Biochemist: The target is an integrase family protein from bacteria. Residues are numbered sequentially along each chain as shown.
Target sequence: MTHEQIETLLAACSLGRNDLPMVVKVCLSTGARWNEAEKLTRSQISPHKITFVRTKGKKNRSVPISKALHDELVKIKGDQLFSECYFRFMAAINSTDIKLPKGQLTHVLRHTFAAHFMMSGGNILVLQRILGHSDIQMTMRYAHLAPEHLETAVLFNPLATMNTGDKVAAQVDLP
Starting nanobody: EVQLVESGGGVVQPGGSLRLSCVASRIDFSAAWMAWYRQTPGNQRDWLATISNIDIKLYADSVKGRFTVSRDNAKNTVYLQMNSLRPEDTALYYCRDVMYGYWGQGTLVTVSS

This is the structural model for those sequences.
Amino acid sequence: MTHEQIETLLAACSLGRNDLPMVVKVCLSTGARWNEAEKLTRSQISPHKITFVRTKGKKNRSVPISKALHDELVKIKGDQLFSECYFRFMAAINSTDIKLPKGQLTHVLRHTFAAHFMMSGGNILVLQRILGHSDIQMTMRYAHLAPEHLETAVLFNPLATMNTGDKVAAQVDLP
Amino acid sequence: EVQLVESGGGVVQPGGSLRLSCVASRIDFSAAWMAWYRQTPGNQRDWLATISNIDIKLYADSVKGRFTVSRDNAKNTVYLQMNSLRPEDTALYYCRDVMYGYWGQGTLVTVSS
Repeated sequence: MTHEQIETLLAACSLGRNDLPMVVKVCLSTGARWNEAEKLTRSQISPHKITFVRTKGKKNRSVPISKALHDELVKIKGDQLFSECYFRFMAAINSTDIKLPKGQLTHVLRHTFAAHFMMSGGNILVLQRILGHSDIQMTMRYAHLAPEHLETAVLFNPLATMNTGDKVAAQVDLP
Repeated sequence: EVQLVESGGGVVQPGGSLRLSCVASRIDFSAAWMAWYRQTPGNQRDWLATISNIDIKLYADSVKGRFTVSRDNAKNTVYLQMNSLRPEDTALYYCRDVMYGYWGQGTLVTVSS
């Protein structure tokens, strides 16, 4: 989803008075699956991260969060942060011009996170950890969204850093 | 069985107005989110407007300012007031219960000179 589509979706999420906007924000901020975000408990929230608990005996994963998101989450009362709101999410999507591929609704927010992460220059191995993929092939579907980086070979080679005494940075002029 | 029955379609000149109605039966209408869509031949249904159970309204950019959605919970009815109609508004118009995905049969609107 584009930034414009995300803004439209968030407006539609406000058609009712419920937990939907916060569940959507958690998904878009962390790449969480719908059920992971909807079923969050107080014990999973820390000042700098959310810890997602895996079913089926897999490892837990922790995803960093902003102070702003943390501050919003701690205002919510109760051990279970959110009520079930999946039908409200379907209604919100259906109250927009957003067209989704068949069967993508349950993962659209997670795919949007992953796509924006990669387009912003994010590291695919970091994305693998954020999404909790045990096999990198599951994450590789997002690899083509990364900016082209082949030109960094000119900057990030051993001869480039030896010639000037300069340390490698985002941009380094070579002698 | 849930039924949504649209009415009020017809032929109108450009610049004209129509009011569409959709009567719902066998749903909890006062809790429902109701929406209007339209479809032209060979195309997907396009969302136009939604009205929530608490009377909050959202419109597609293509119809904002020309169309108004409203509801009458006593009559289990949702309305679409269409003003300043254009030939491009010619379509089959549907109402929908967007939380449960129920559709009406559609009512045809033709805008021609």
Every verdict on binding here comes from scoring a computed model of the interface, and the structures are modelled too; nothing has been measured. The first substitution is I56M, in CDR2 of the binder. How does it fare?

Structural biologist: The design with I56M ranks higher than the starting nanobody, so it becomes the incumbent. In the model, Ile56 rests against the target's Leu15, and Met56 keeps that contact. The binder's Trp33, in CDR1, also picks up a contact with the target's Gly16. Both side chains are hydrophobic, which suits a leucine. Methionine is longer and more flexible, and that may let it settle better against Leu15.

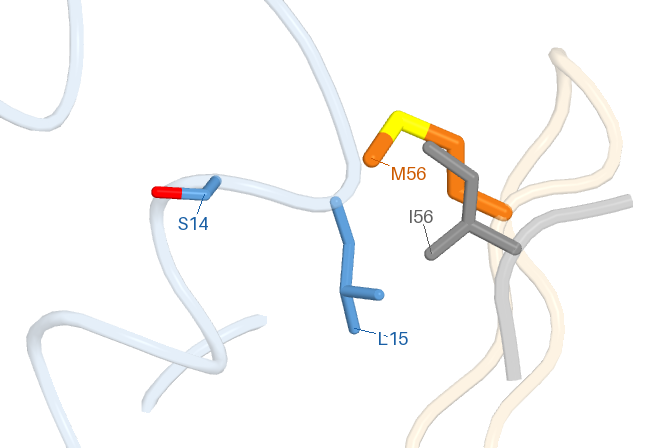
I56M in close-up, with the old side chain in gray, the new one in orange and the target's Ser14 and Leu15 in blue. Throughout, dashed lines are the polar contacts of just the one model drawn; the text counts only contacts that most of the models share.

Biochemist: Staying in CDR2, take T50N on the incumbent. It exchanges a small polar side chain for a larger one carrying an amide. What is predicted?

Structural biologist: A far lower rank, so Thr50 stays. Thr50 touches the target's Leu15 and Ser95 and hydrogen-bonds to Ser95. With Asn50 the prediction doesn't settle on a trustworthy placement, so no replacement contacts can be read. Asparagine is still polar, so polarity alone evidently isn't enough. Its greater size may be the problem in a spot where threonine already meets two target residues.

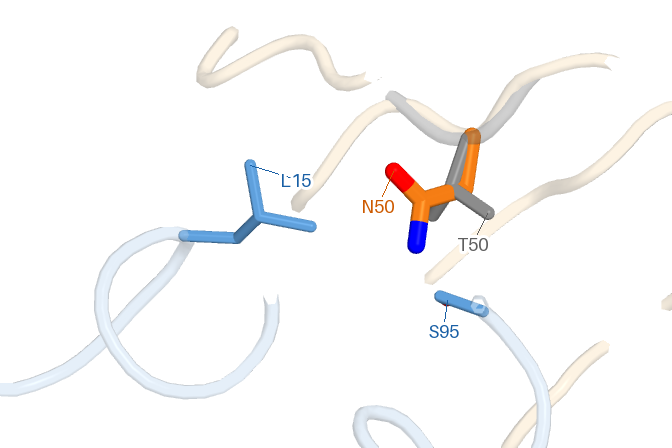
T50N in close-up, with the variant laid onto the earlier design's pose and the target's Leu15 and Ser95 drawn.

Biochemist: Now CDR3, with V98I on the incumbent. That adds one carbon to a branched hydrophobic side chain. Where does it land?

Structural biologist: It ranks lower, and the incumbent keeps Val98. That valine lies against the target's Ala91 and Asn94, while its backbone hydrogen-bonds to Asn94. The Ile98 model is too uncertain to show whether any of this survives. Since the two side chains are so alike in character, the likeliest objection is the extra bulk.

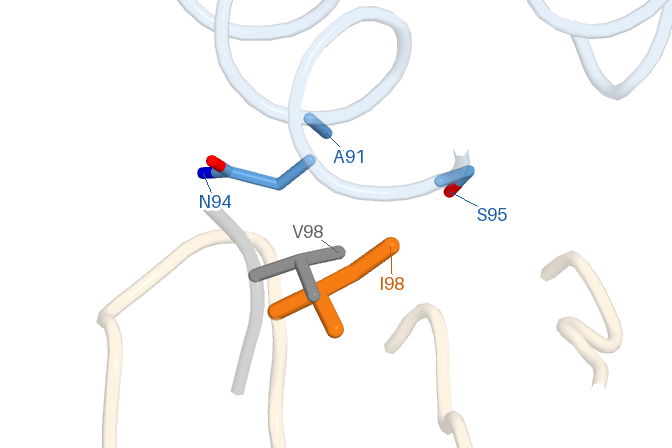
V98I in close-up, with the target's Ala91, Asn94 and Ser95 drawn.

Biochemist: In CDR1, W33Y replaces one aromatic side chain with a smaller one that has a hydroxyl group. How does that design compare with the incumbent?

Structural biologist: It is expected to hurt badly, ranking far lower, and Trp33 remains. In the incumbent, Trp33 spans four target residues: Leu15, Gly16, Arg88 and Ala91. It therefore touches both the 15–16 loop and the helix carrying Arg88 and Ala91. No reliable pose emerges for Tyr33. Being aromatic is apparently not sufficient here; tyrosine probably offers too little surface to replace tryptophan.

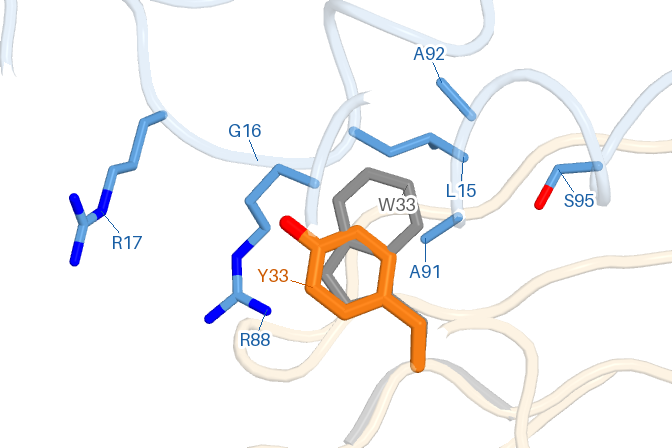
W33Y in close-up, with the variant laid onto the earlier design's pose and the target's Leu15, Gly16, Arg17, Arg88, Ala91, Ala92 and Ser95 drawn.

Biochemist: Y100H is next, in CDR3. It trades a tyrosine for a smaller, more polar ring. What happens to the ranking?

Structural biologist: It hardly moves. The design comes out level with the incumbent, which is left unchanged with Tyr100. Tyr100 leans on the target's Phe87, whereas His100 has no steady contact with the target. Losing an aromatic neighbor would normally look costly, so the flat result suggests that the Tyr100–Phe87 contact contributes little to the predicted binding.

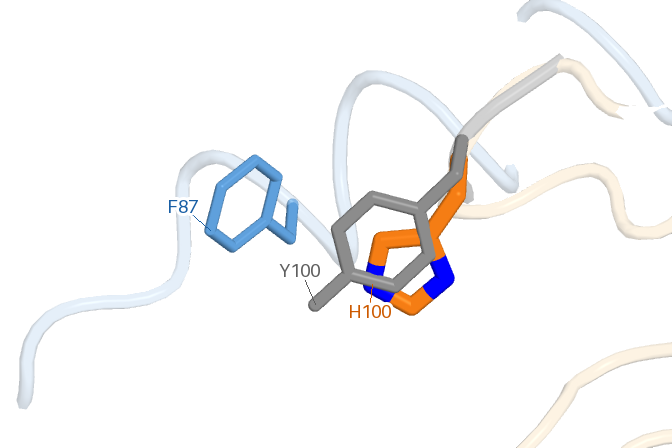
Y100H in close-up, with the target's Phe87 drawn.

Biochemist: Back to position 56, where the incumbent now has methionine. M56T puts in a shorter, more polar side chain. Does the predicted interface accept it?

Structural biologist: No, this design ranks far lower, and Met56 is retained. Met56 sits against the target's Leu15, and the Thr56 model gives no dependable view of what would take its place. Isoleucine and methionine both make that contact, and both are larger and more hydrophobic than threonine. The plausible reading is that Leu15 needs a greasy partner with some reach.

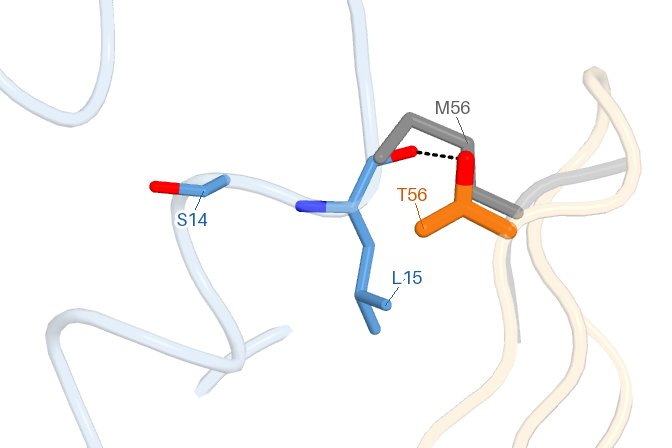
M56T in close-up, with the target's Ser14 and Leu15 drawn.

Biochemist: One residue along in CDR2, K57T swaps a long, positively charged side chain for a short, neutral one. How does it rank?

Structural biologist: Higher than the incumbent, so Thr57 is carried forward alongside Met56. The contacts don't explain the gain. Lys57 only grazes the target's Leu15, and so does Thr57, while Trp33 actually gives up its contact with Gly16. One possibility is the loss of positive charge, because the nearby target surface includes Arg17 and Arg88, which are positive themselves. That remains a guess.

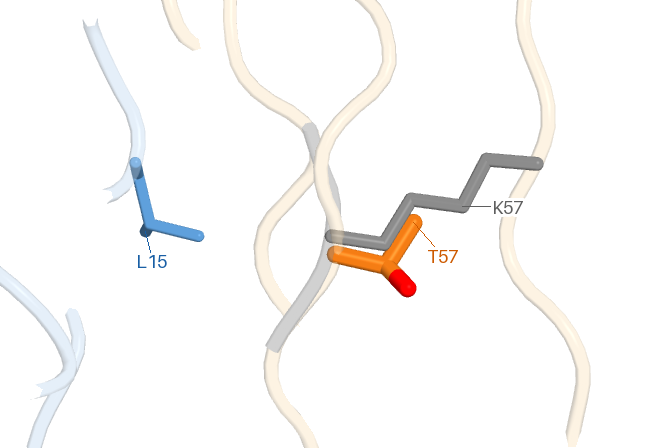
K57T in close-up, with the target's Leu15 drawn.

Biochemist: Position 98 in CDR3 again, still valine in the incumbent. V98P introduces a side chain that closes back onto the backbone. What is the prediction?

Structural biologist: The substitution is expected to help: the design ranks higher and becomes the incumbent, now with Met56, Thr57 and Pro98. Its listed contacts are the same as before. Pro98 lies against the target's Ala91 and Asn94, and its backbone keeps the hydrogen bond to Asn94. Because proline restricts the backbone, it may hold this stretch of CDR3 ready for binding, though the contacts themselves can't show that.

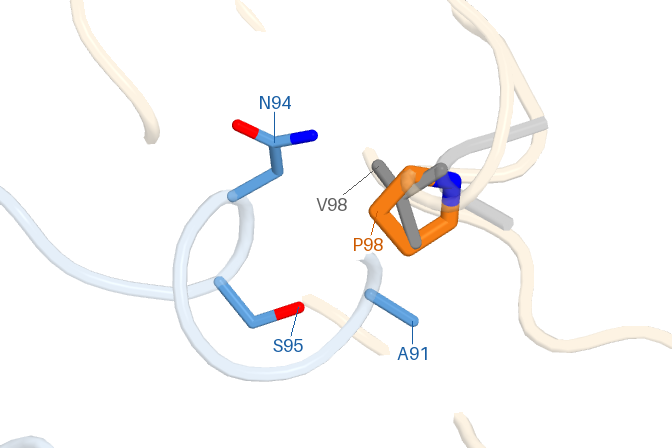
V98P in close-up, with the target's Ala91, Asn94 and Ser95 drawn.

Biochemist: S52D, in CDR2, replaces a small neutral side chain with a larger, negatively charged one. How does it do against that incumbent?

Structural biologist: Far worse in the ranking, so Ser52 stays in place. The side chain of Ser52 hydrogen-bonds to the backbone of the target's Leu15 and also touches that residue. For Asp52, the model can't place the interface with any certainty. A bigger side chain with a full charge is probably a poor substitute for serine this close to a hydrophobic leucine.

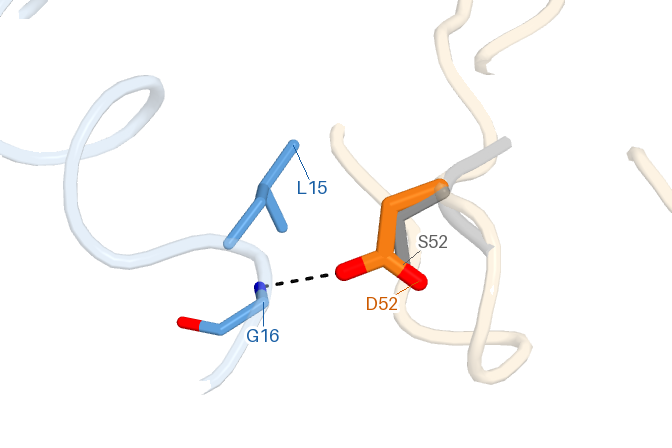
S52D in close-up, with the target's Leu15 and Gly16 drawn.

Biochemist: A31D, in CDR1, also introduces a negative charge, this time in place of a small methyl side chain. What does the prediction say?

Structural biologist: The design falls far below the incumbent, and Ala31 is kept. Ala31 contributes through its backbone, which hydrogen-bonds to the target's Arg88. On paper, an aspartate near an arginine sounds attractive, yet the Asp31 model yields no pose worth trusting, let alone a visible salt bridge. Perhaps the larger side chain disturbs the close approach that the backbone bond depends on.

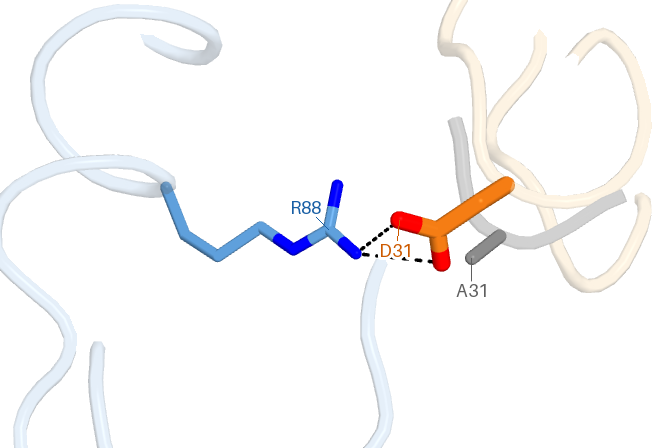
A31D in close-up, with the target's Arg88 drawn.

Biochemist: In CDR2, I54G removes a hydrophobic side chain altogether. Where does that leave the design?

Structural biologist: Far down the ranking relative to the incumbent, which holds on to Ile54. Ile54 covers the target's Gly16 and Arg17. Glycine has no side chain to do the same, and the predicted placement becomes unreliable. The simplest inference is that the loop at 16–17 needs hydrophobic cover from this position. Glycine also makes the binder's own loop more flexible, which could add to the harm.

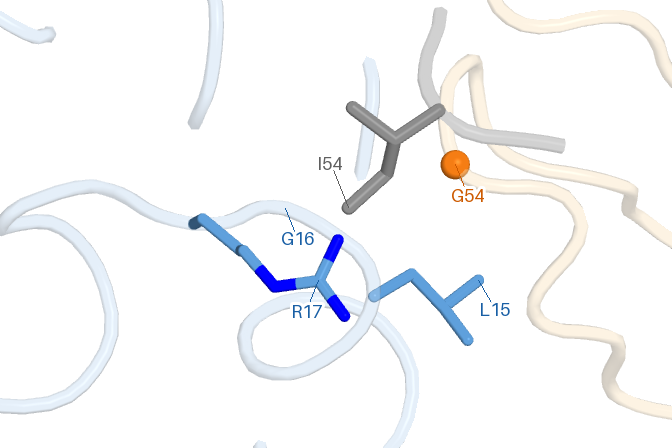
I54G in close-up, with the target's Leu15, Gly16 and Arg17 drawn.

Biochemist: M99I, in CDR3, exchanges a flexible, unbranched hydrophobic side chain for a branched one. What is its effect?

Structural biologist: It is expected to hurt a great deal; the design ranks far lower and Met99 stays. The contacts point the other way, if anything. Met99 touches the target's Phe87, and Ile99 keeps that while adding Ala91. So contact alone doesn't account for the drop. Isoleucine is stiffer and bulkier near the backbone, which may suit this spot less well.

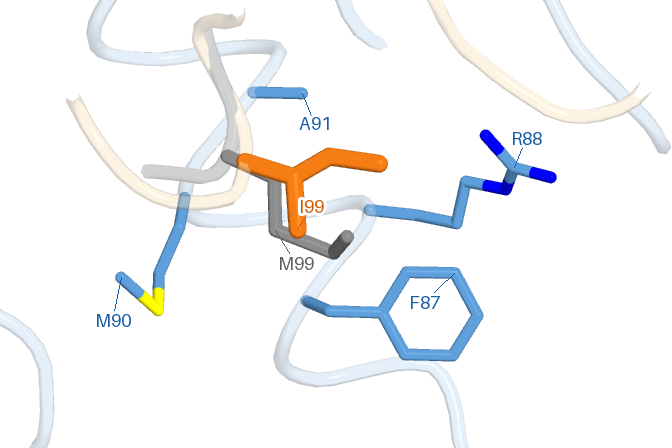
M99I in close-up, with the target's Phe87, Arg88, Met90 and Ala91 drawn.

Biochemist: At the same position, M99F brings in a large aromatic ring. Does the incumbent change?

Structural biologist: It doesn't, as this design also ranks far lower. Phe99 still meets the target's Phe87 and additionally reaches Arg88 and Ala91, so once more a fuller set of contacts accompanies a much poorer prediction. Phenylalanine and isoleucine are both less flexible than methionine. That shared trait could be what counts against them, but the contacts don't settle it.

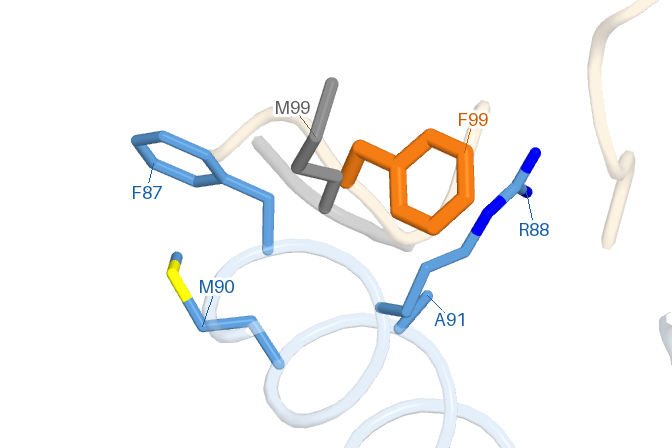
M99F in close-up, with the target's Phe87, Arg88, Met90 and Ala91 drawn.

Biochemist: Position 57 in CDR2 is threonine in the incumbent. T57L makes it larger and fully hydrophobic. How does that rank?

Structural biologist: Lower than the incumbent, so Thr57 remains. Leu57 skims the target's Leu15 no more closely than Thr57 does, although Met99 gains a contact with Arg88. The added hydrophobic surface seems to find no real partner on the target, which may be why it doesn't pay. Thr57 is therefore preferred over both the lysine before it and this leucine.

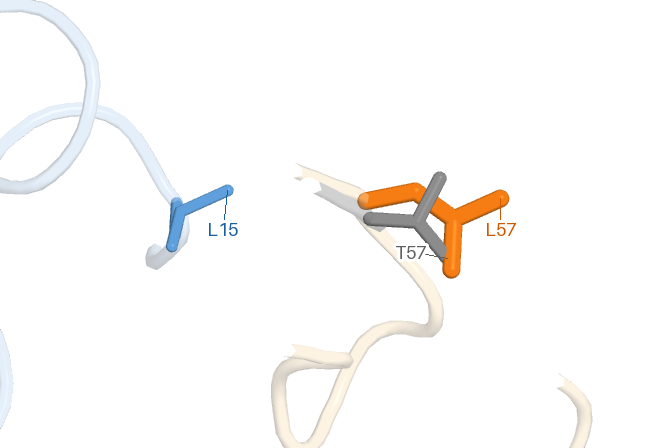
T57L in close-up, with the target's Leu15 drawn.

Biochemist: P98D, in CDR3, replaces the incumbent's proline with a negatively charged side chain. What follows?

Structural biologist: A far lower rank, with Pro98 retained. Pro98 touches the target's Ala91 and Asn94 and makes its backbone hydrogen bond to Asn94. The Asp98 prediction is too unsure to tell whether either feature persists. Aspartate is charged and lacks proline's stiffness, and a charge has little to gain from lying against an alanine.

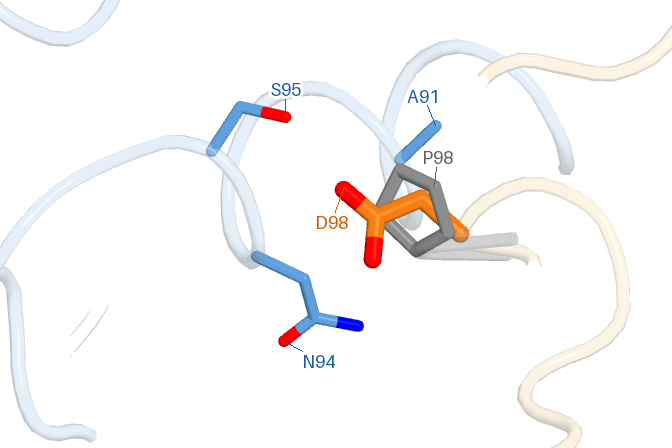
P98D in close-up, with the variant laid onto the earlier design's pose and the target's Ala91, Asn94 and Ser95 drawn.

Biochemist: N53W, in CDR2, turns a mid-sized polar side chain into a very large aromatic one. Is it expected to help or hurt?

Structural biologist: To hurt, and severely: the design ranks far below the incumbent, which keeps Asn53. Asn53 has only a glancing contact with the target's Arg88. A tryptophan might be hoped to cover that arginine, but no credible pose supports the idea. The likely difficulty is sheer size, between neighbors at 52 and 54 that already sit close to the target.

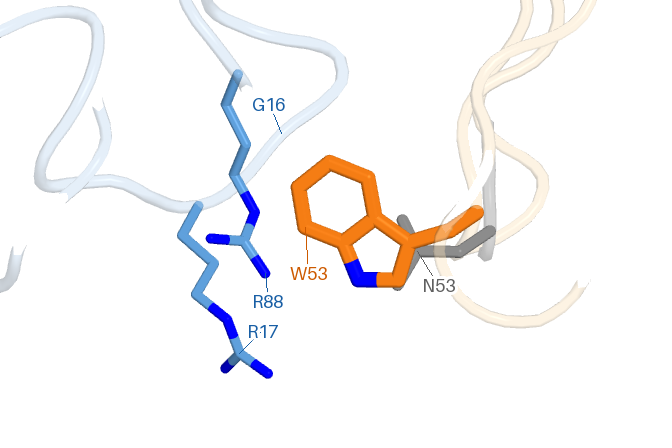
N53W in close-up, with the target's Gly16, Arg17 and Arg88 drawn.

Biochemist: P98R puts a long, positively charged side chain at position 98 of CDR3. How does it compare?

Structural biologist: It ranks far lower, so the incumbent again keeps Pro98, with its contacts to the target's Ala91 and Asn94 and its backbone bond to Asn94. Arg98 gives no pose that can be relied on. Its length and charge both look unsuited to a place where a compact, uncharged residue fits, and the target's own Arg88 is close by.

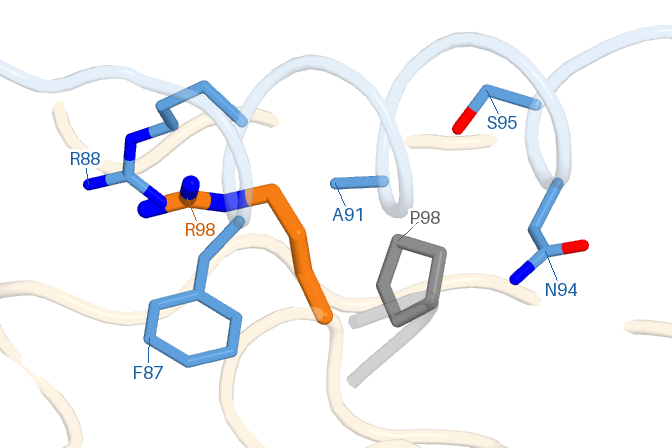
P98R in close-up, with the variant laid onto the earlier design's pose and the target's Phe87, Arg88, Ala91, Asn94 and Ser95 drawn.

Biochemist: Which design stands as the best overall, and how does it differ from the start?

Structural biologist: It is the incumbent carrying I56M/K57T/V98P, and it ranks far higher than the starting nanobody. Confidence in its modelled interface is only moderate.
Final design: EVQLVESGGGVVQPGGSLRLSCVASRIDFSAAWMAWYRQTPGNQRDWLATISNIDMTLYADSVKGRFTVSRDNAKNTVYLQMNSLRPEDTALYYCRDPMYGYWGQGTLVTVSS

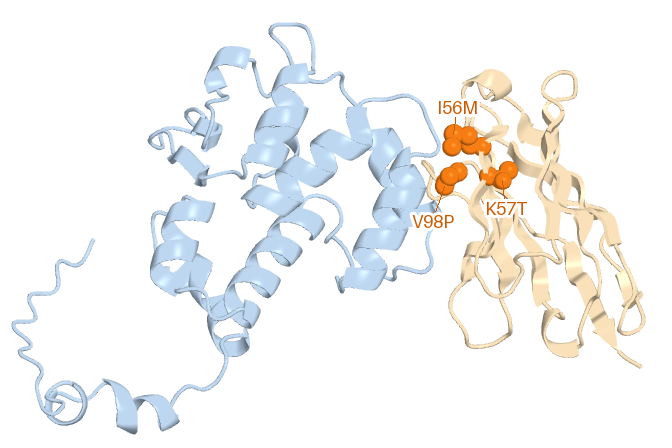
The whole final complex, with the target in pale blue, the binder in pale orange and the side chains that differ from the start as orange spheres.

Biochemist: What, then, does this target want from a binder?

Structural biologist: The predictions favor a mostly hydrophobic, closely fitted surface over the target's Leu15–Arg17 loop and the neighboring helix from Phe87 to Ser95. Trp33 is central, bridging the two, and tyrosine doesn't replace it. Position 54 needs a hydrophobic side chain over Gly16 and Arg17; isoleucine serves, glycine doesn't. Position 56 needs one against Leu15, with methionine preferred to isoleucine and threonine far behind.

Among these sit small polar residues. Thr50 meets Leu15 and Ser95, and Ser52 bonds to the backbone of Leu15; the larger asparagine and aspartate tried there are strongly disfavored. Ala31 is best left small, since its backbone does the work.

In CDR3, position 98 favors compact, uncharged residues, proline above valine, with isoleucine lower and both charged residues far lower. Position 99 favors methionine, even though isoleucine and phenylalanine touch more of the target.

Biochemist: And where is there freedom, or a trap?

Structural biologist: Position 100 tolerates histidine as well as tyrosine. Position 57, at the edge, prefers threonine to lysine or leucine, for reasons the contacts leave open. Tyr37, Arg45, Trp47 and Leu58 also touch the target in the final model, but no substitution tests them, so their importance is unknown.

The things to avoid are added charge at 31, 52 or 98, a bulky aromatic at 53, and the assumption that more contact means better binding. Position 99 argues against that last one twice, and the gains at 57 and 98 arrive without any new contact.